# Tuning a nanobody against a cyanobacterial transposase family protein

The target is a transposase family protein from Cyanophyceae: MDFYLDYILDLPGVKVESCTQIEGRILLGLRILGEGIVCHHCQQYTEQLHQNRPILVRDLPVFGRPVYLKIPRRQFYCPSCQRYPTERIDFLDIKRRHTQRYEQNIYERVKQSSMEQIGREEELSYHEIKEIFARGNKVQKKNRLETG

The starting nanobody, numbered sequentially rather than by an antibody scheme, is: QLQLQESGPGLVKPSETLSLTCTVSGGSISISGYAWGWIRQPPGKGLEWIGHIHNLVYPDYNPSLENRVTISVDTSKNQFSLKLSSVTAADTAVYYCARKDSGYLDPSVPLFDYRGQGTLVTVSS

Co-folded model of the target and the binder:
């Protein structure tokens, strides 16, 4: 795997396994480092993979080209507590289709421009931008209360 | 309002390639978060998923058809297309183009929010 792609991507715990480009858009296939997880219920390690349902996640562009990540979403069986924990991904919030850094970028740009303009630039629906902005406002309000 | 319209020949000879185009109006196929694709309904049977392309970057095909199927996109015409090679009488069906939310990459739960009216394609000599 190309060492430089991993370095440019700069996301924790993953390696780039493939890079393809279709219609001016980049798709990076990722592998999560490590064969198992620490069960968040009982803190015991497991490598017993139960299922993997990859997800497609939007990330920051590279050289002006939109970037999508194909990321494993692995669920393991924990024999110690007999549960099926799903692997947590540090740079992606649960059930989201955009990386945390992508959402933060959109949030900051919407404060300086219109949602319509950002939607055209990013090929995002108005609804998606409103949702990203709403989530960013909740984070900003929480941060202000905790630091202020 | 988003509308999808199928076009293409209604009759295809066995062993030839079935080729259909879906023209999208009332919205852009470049909008992120959607998958664009094809389903079909053979006479007297249920719907069968053919394939779709997520966010214009990730094609996902029904494994039973993947060796014969290509879905392509023309963003300048706001169109996407289906090519199904080496057709037989078993490929006779009503073909629909459709859009779905690009959530999980799991084809077993196709959840369409917009679908065309369908076009009958008959494979016959």
């Amino acid at each position: 795997m190309d060492f430089y792609l991993d370095y440019i991507l700069d996301l924790p715990g993953v390696k780039v396994e493939s890079c393809t480009q279709i219609e001016g858009r980049i798709l990076l296939g990722l592998r999560i480092l490590g064969e198992g997880i620490v069960c968040h219920h009982c803190q015991q390690y497991t490598e017993q993979l139960h299922q993997n349902r990859p997800i497609l996640v939007r990330d920051l562009p590279v050289f002006g080209r939109p970037v999508y990540l194909k990321i494993p979403r692995r669920q393991f069986y924990c024999p110690s507590c007999q549960r099926y924990p799903t692997e947590r991904i540090d740079f992606l919030d649960i059930k989201r289709r955009h990386t945390q850094r992508y959402e933060q970028n959109i949030y900051e740009r919407v404060k300086q421009s219109s949602m319509e303009q950002i939607g055209r630039e990013e090929e995002l629906s108005y609804h998606e931008i409103k949702e990203i902005f709403a989530r960013g406002n909740k984070v900003q309000k929480k941060n202000r209360l905790e630091t202020g | 309002q988003l509308q999808l319209q199928e076009s293409g020949p209604g009759l295809v000879k066995p062993s030839e390639t079935l080729s259909l185009t879906c023209t999208v109006s009332g919205g852009s196929i470049s909008i992120s978060g959607y998958a664009w694709g094809w389903i079909r309904q053979p006479p007297g049977k249920g719907l069968e998923w053919i394939g779709h392309i997520h966010n214009l970057v990730y094609p996902d095909y029904n494994p039973s058809l993947e060796n014969r199927v290509t879905i392509s996109v023309d963003t300048s015409k706001n169109q996407f297309s289906l090519k199904l090679s080496s057709v037989t009488a078993a490929d006779t069906a009503v073909y629909y183009c459709a859009r779905k939310d690009s959530g999980y990459l799991d084809p077993s739960v196709p959840l369409f929010d917009y679908r065309g009216q369908g076009t009958l394609v008959t494979v016959s000599s």

All structures and binding effects described here are computed predictions, not experimental measurements.

## CDR1 position 30 and the surrounding loops

The first step combines S30R, N55Y, D101Q and L105T in the nanobody, and is predicted to diminish binding sharply. In the starting design, binder S30 rests against target E123, N55 against target L56 and Y68, and L105 against target L56, while D101 forms a salt bridge with target R97. Glutamine lacks the charge for that bridge, but the variant has no reliable modelled position, and no single mutation can be blamed.

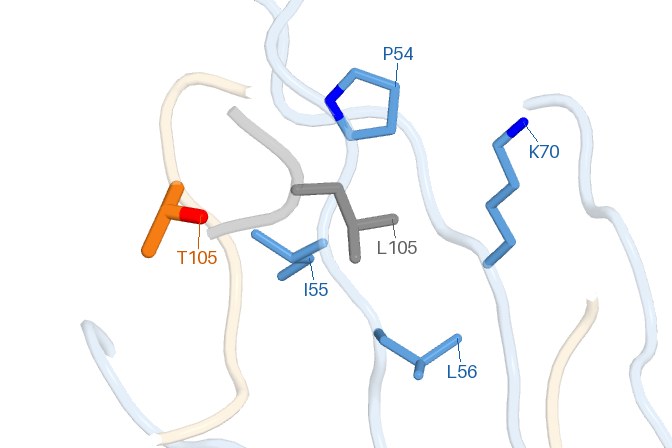
L105T overlaid on the earlier pose, with the old side chain gray, the new one orange, and target P54, I55, L56 and K70 blue. Here and below, any dashes link polar atoms that lie close in one sampled model; some don't hold up in repeat predictions, and the text doesn't count them.

Made again from the starting design, S30W, N55M, L56I and D106E together are predicted to diminish binding. Two look conservative: binder L56, which touches target R25, stays hydrophobic, and D106, which pairs with target R53, stays acidic. The other two replace small polar side chains with larger, greasier ones. The new complex is too uncertain to show which matters.

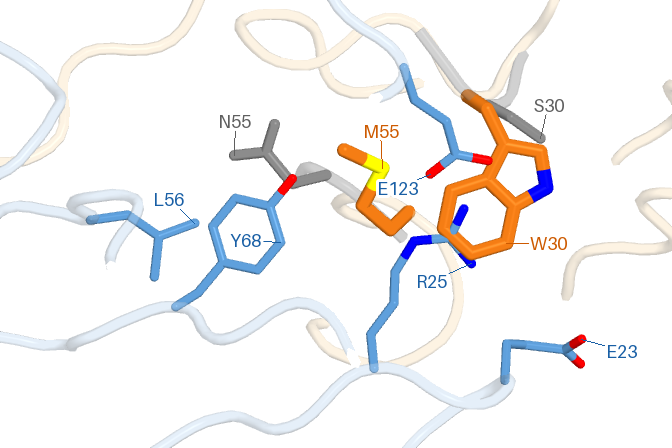
S30W and N55M overlaid on the earlier pose, near target R25, L56, Y68 and E123.

On its own, S30Y is predicted to diminish binding greatly. Serine's contact with target E123 gives way to an arrangement that cannot be modelled with confidence. A bulky aromatic ring may be poorly suited to this charged spot.

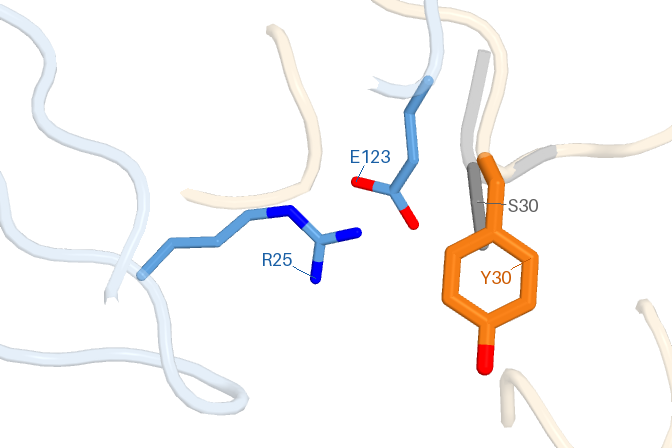
S30Y overlaid on the earlier pose, beside target R25 and E123.

At the same position, S30K is predicted to boost binding. Lysine keeps the packing against target E123 and adds a salt bridge to it. Its slim, flexible chain can carry a positive charge to the carboxylate, which probably explains the gain. This variant becomes the best design so far.

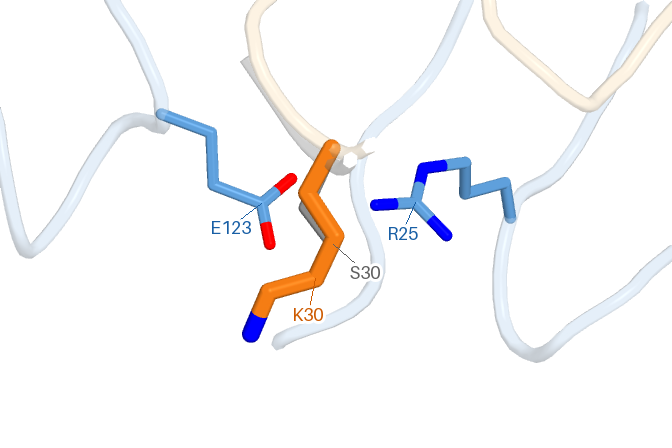
S30K with target R25 and E123.

## Around target Y68

With K30 in place, the CDR2 mutation N55S is predicted to diminish binding, and is set aside. Serine touches target Y68 as asparagine does, and binder S32 gains packing against the same ring. These contacts do not explain the decline.

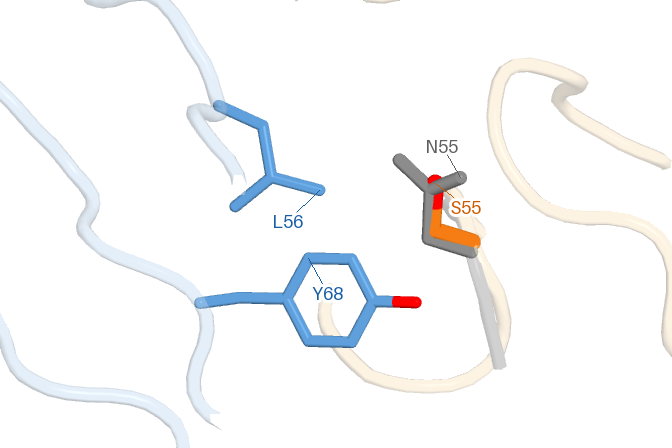
N55S with target L56 and Y68.

The next step, S32W in CDR1, is predicted to diminish binding. Serine hydrogen bonds to target Y68. Tryptophan gives up that bond, keeps the backbone bond to target E123, and spreads over target L56, V57, R58, Y68, H98 and L124, hydrogen bonding to H98. Meanwhile binder N55 loses target Y68 and binder L56 loses target R25. The large ring seems to win its contacts at the expense of CDR2.

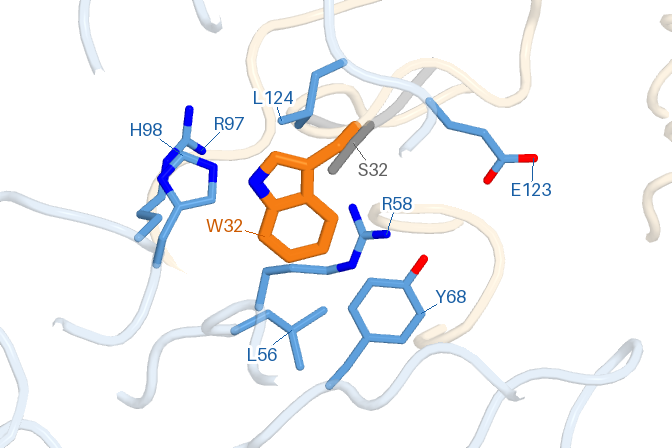
S32W among target L56, R58, Y68, H98, E123 and L124.

## CDR2 and CDR3 near target I55, L56 and R97

Together, N55S, P59I, G103T and V109P are predicted to boost binding strongly. Where binder G103 only grazes target R97, threonine packs against target I55 and makes two hydrogen bonds to the backbone of target L56, one from its own backbone. Threonine favors extended conformations, which suits pairing with a strand.

Binder S55 still touches target Y68, and neither I59 nor P109 has a lasting target contact, though they might influence loop shape. Binder I31, S32 and V57 gain packing against target L124, Y68 and L56 respectively, while Y58 loses its hydrogen bond to target K70. The credit belongs to the set, even though N55S alone is unfavorable. All four join K30 in the best design so far.

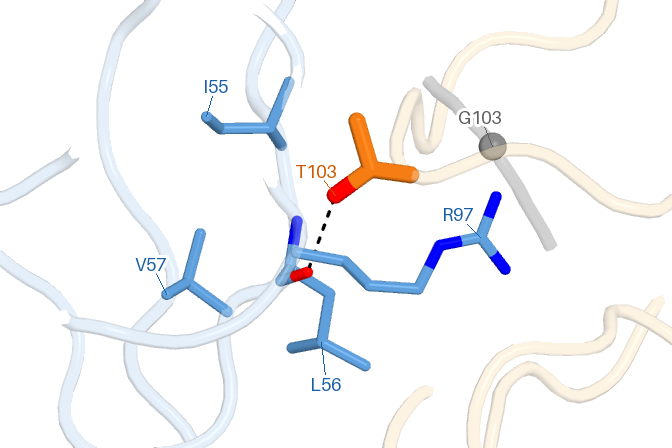
G103T with target I55, L56, V57 and R97.

On this new background, D101S is predicted to diminish binding. The salt bridge to target R97 disappears, and serine finds no steady partner. Binder T103 also loses a hydrogen bond to target L56, and Y104 loses target R73, suggesting that the charge pair helps hold CDR3 in place. D101 stays.

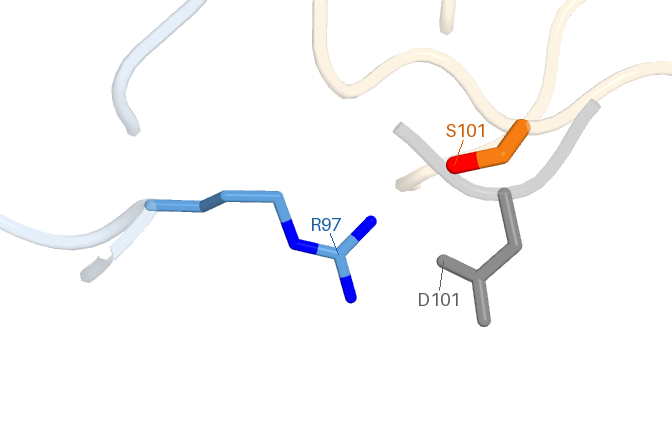
D101S with target R97.

In CDR2, V57E is predicted to diminish binding severely. The binder's valine lies against target R25, L56 and Y68, whereas the glutamate variant has no dependable placement. Despite the nearby arginine, pressing a charge against leucine and tyrosine probably costs too much in lost hydration.

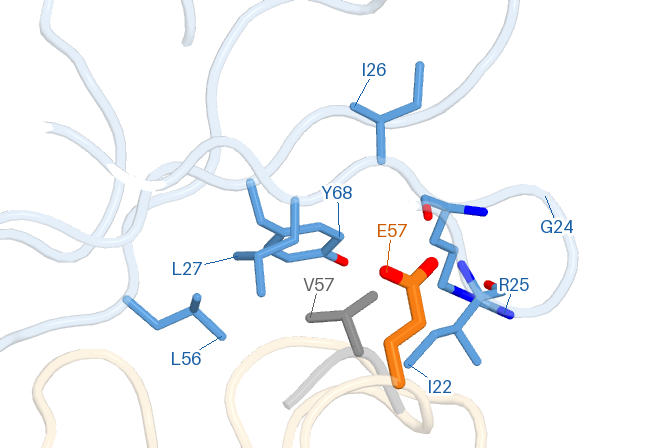
V57E overlaid on the earlier pose, near target I22, R25, L27, L56 and Y68.

The combination of K30H, H54N, S55H and Y104S is predicted to diminish binding by a wide margin. Beforehand, binder K30 pairs with target E123, H54 touches target L56, S55 touches target Y68, and Y104 covers target R53, I55 and R73. Mostly neutral histidine is a poor salt bridge partner, and serine cannot cover a tyrosine's area. Either could contribute, but the new contacts are uncertain.

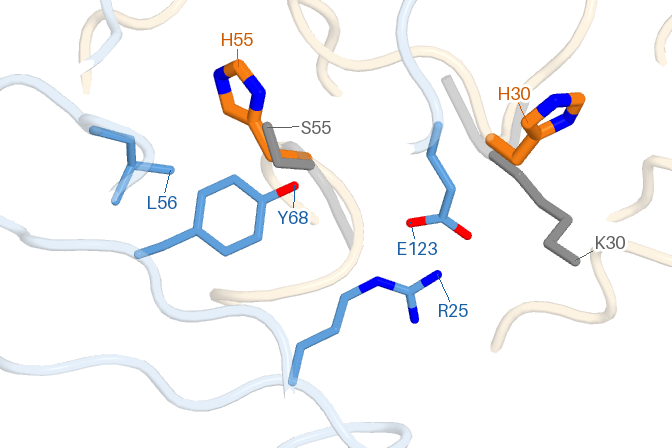
S55H and K30H with target R25, L56, Y68 and E123.

When S32G, S55K, L105N and S108F come together, they are predicted to diminish binding steeply. Binder S32 and S55 normally meet target Y68, L105 lies across target P54, I55, L56 and K70, and S108 hydrogen bonds to target R53. The set trades that leucine for a polar residue and removes all three hydroxyls. Without a trustworthy structure, the effects cannot be separated.

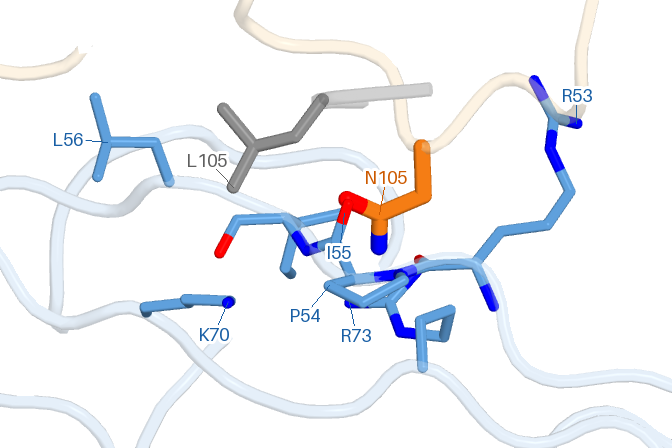
L105N overlaid on the earlier pose, near target P54, I55, L56 and K70.

The single mutation V57K is predicted to diminish binding greatly. Valine's packing against target R25, L56 and Y68 again gives way to an uncertain complex. Since both charges fare badly, this position probably needs a compact, nonpolar side chain.

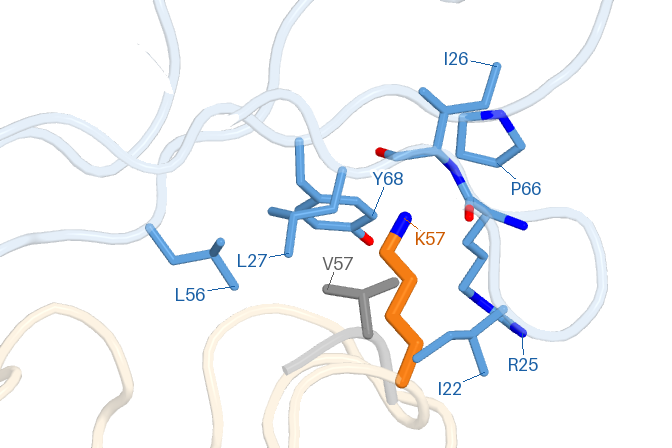
V57K overlaid on the earlier pose, near target I22, R25, L27, L56 and Y68.

In CDR3, L105M is predicted to diminish binding sharply. Leucine packs against target P54, I55, L56 and K70, and its backbone hydrogen bonds to that of P54. Methionine keeps only the packing with target I55 and L56. Binder Y58 regains its bond to target K70, but H54 loses target L56, and T103 loses both its packing and its backbone-to-backbone bond. Hydrophobicity is apparently not enough: leucine's branched shape may seat the whole loop.

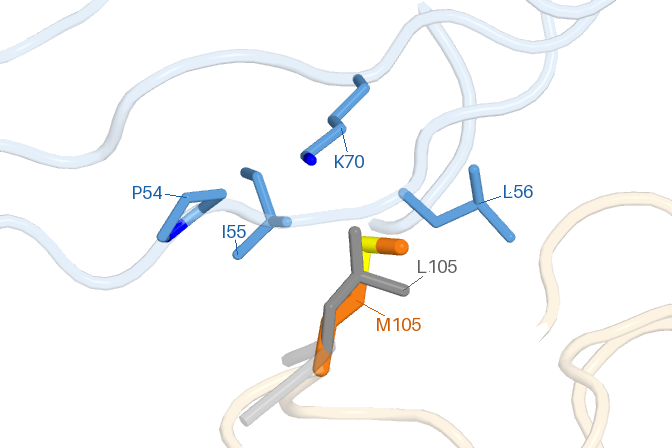
L105M with target P54, I55, L56 and K70.

A step combining K30S, T103Y, P107G and P110S is predicted to diminish binding. Serine at binder position 30 forfeits the salt bridge to target E123, and Y103 trades threonine's bonds to target L56 for one to target R73. Neither proline has a steady target contact, but replacing them may loosen CDR3. Binder S108 also loses its bond to target R53, and H54 its contact with target L56.

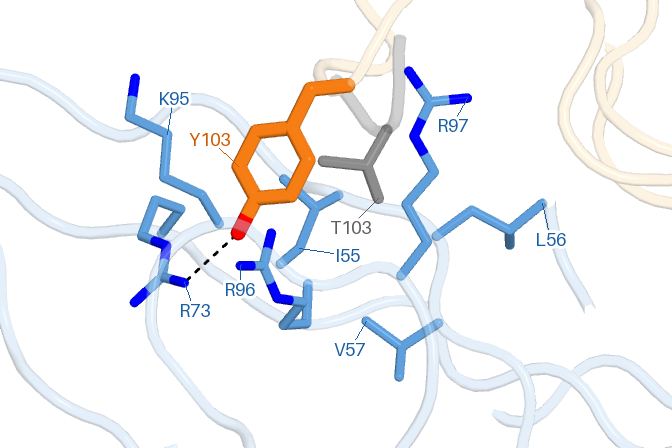
T103Y in the combined variant, with target I55, L56, R73, K95 and R97.

Taken alone, T103Y is predicted to leave binding essentially unchanged. Tyrosine keeps the contact with target I55 and loses the bonds to target L56, apparently compensating by packing against target K95 and R97 and hydrogen bonding to target R73. The previous step's decline therefore probably involves its other mutations. The best design so far keeps T103.

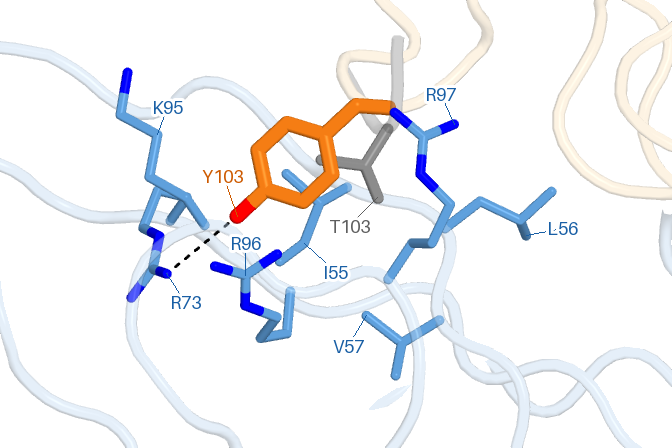
T103Y alone, with target I55, L56, R73, K95 and R97.

## Contacts across the three loops

As a group, H54M, S55Y, D101Y and L105I are predicted to diminish binding heavily. They alter the binder's contacts with target L56 and Y68, remove the charge that pairs with target R97, and move the branch point of side chain 105. Earlier single mutations make positions 101 and 105 plausible suspects, but this variant cannot be placed reliably.

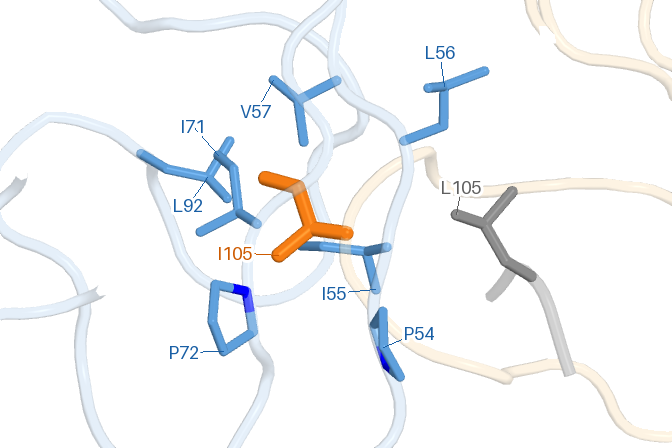
L105I overlaid on the earlier pose, near target P54, I55, L56 and V57.

By itself, S55R is predicted to diminish binding greatly. Arginine keeps serine's contact with target Y68 and reaches target L56, but brings a positive charge close to target R58. Binder I31 loses target L124, and S32 loses its packing with target Y68 and its backbone pairing with target E123, while gaining a bond to target E128. Repulsion and bulk may together displace CDR1.

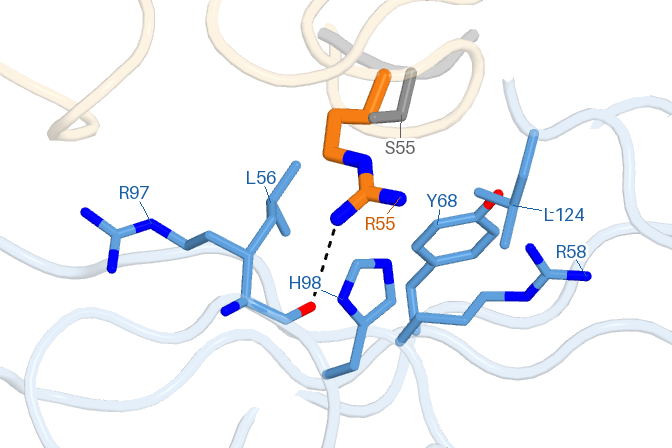
S55R with target L56, R58, Y68 and L124.

Introducing I31E, S102G, D106R and S108G is predicted to diminish binding severely. Binder I31 packs along target E123, L124 and S125, whereas glutamate only brushes that loop. D106R replaces the salt bridge partner of target R53 with a like charge, and S108G removes a hydrogen bond to the same arginine. Binder position 102 makes little contact before or after. Mismatched charges are a plausible cause, though none is tested alone.

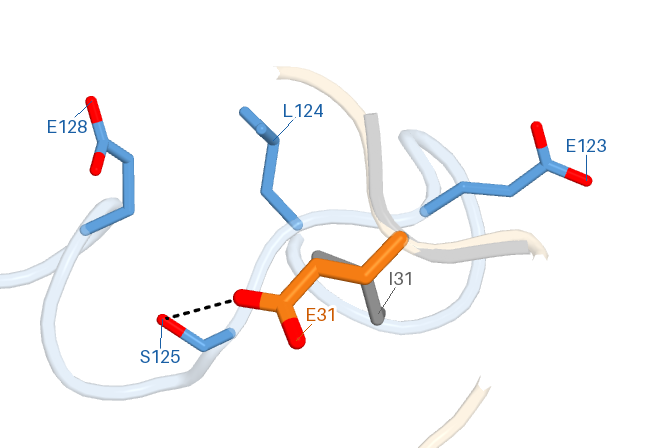
I31E with target E123, L124, S125 and E128.

## The whole interface

The best design overall carries S30K, N55S, P59I, G103T and V109P. These mutations are predicted to boost binding strongly over the starting nanobody, and the interface is modelled with confidence.

Its sequence is: QLQLQESGPGLVKPSETLSLTCTVSGGSIKISGYAWGWIRQPPGKGLEWIGHIHSLVYIDYNPSLENRVTISVDTSKNQFSLKLSSVTAADTAVYYCARKDSTYLDPSPPLFDYRGQGTLVTVSS

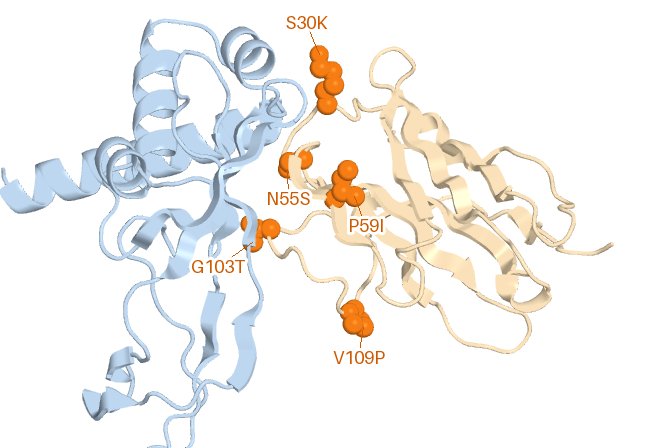
The final complex, with the target pale blue, the binder pale orange, and side chains that differ from the start as orange spheres.

The predictions favor a binder that complements three target charges: K30 for target E123, D101 for target R97, and D106, supported by S108, for target R53. Single mutations back the first two pairings, while the third rests on modelled contacts and combined mutations.

They also favor closely fitted hydrophobic side chains, especially binder V57 against target R25, L56 and Y68, and binder L105 across target P54 to L56. Binder I31 and Y104 add packing, though neither is tested alone. Binder position 103 accepts threonine or tyrosine, through different contacts, and positions 32 and 55 appear best kept small and polar beside target Y68.

The changes to avoid in the binder, by these predictions, are an aromatic ring at 30, bulk at 32, a large positive side chain at 55, either charge at 57, loss of the acid at 101, and even as mild a replacement as methionine at 105.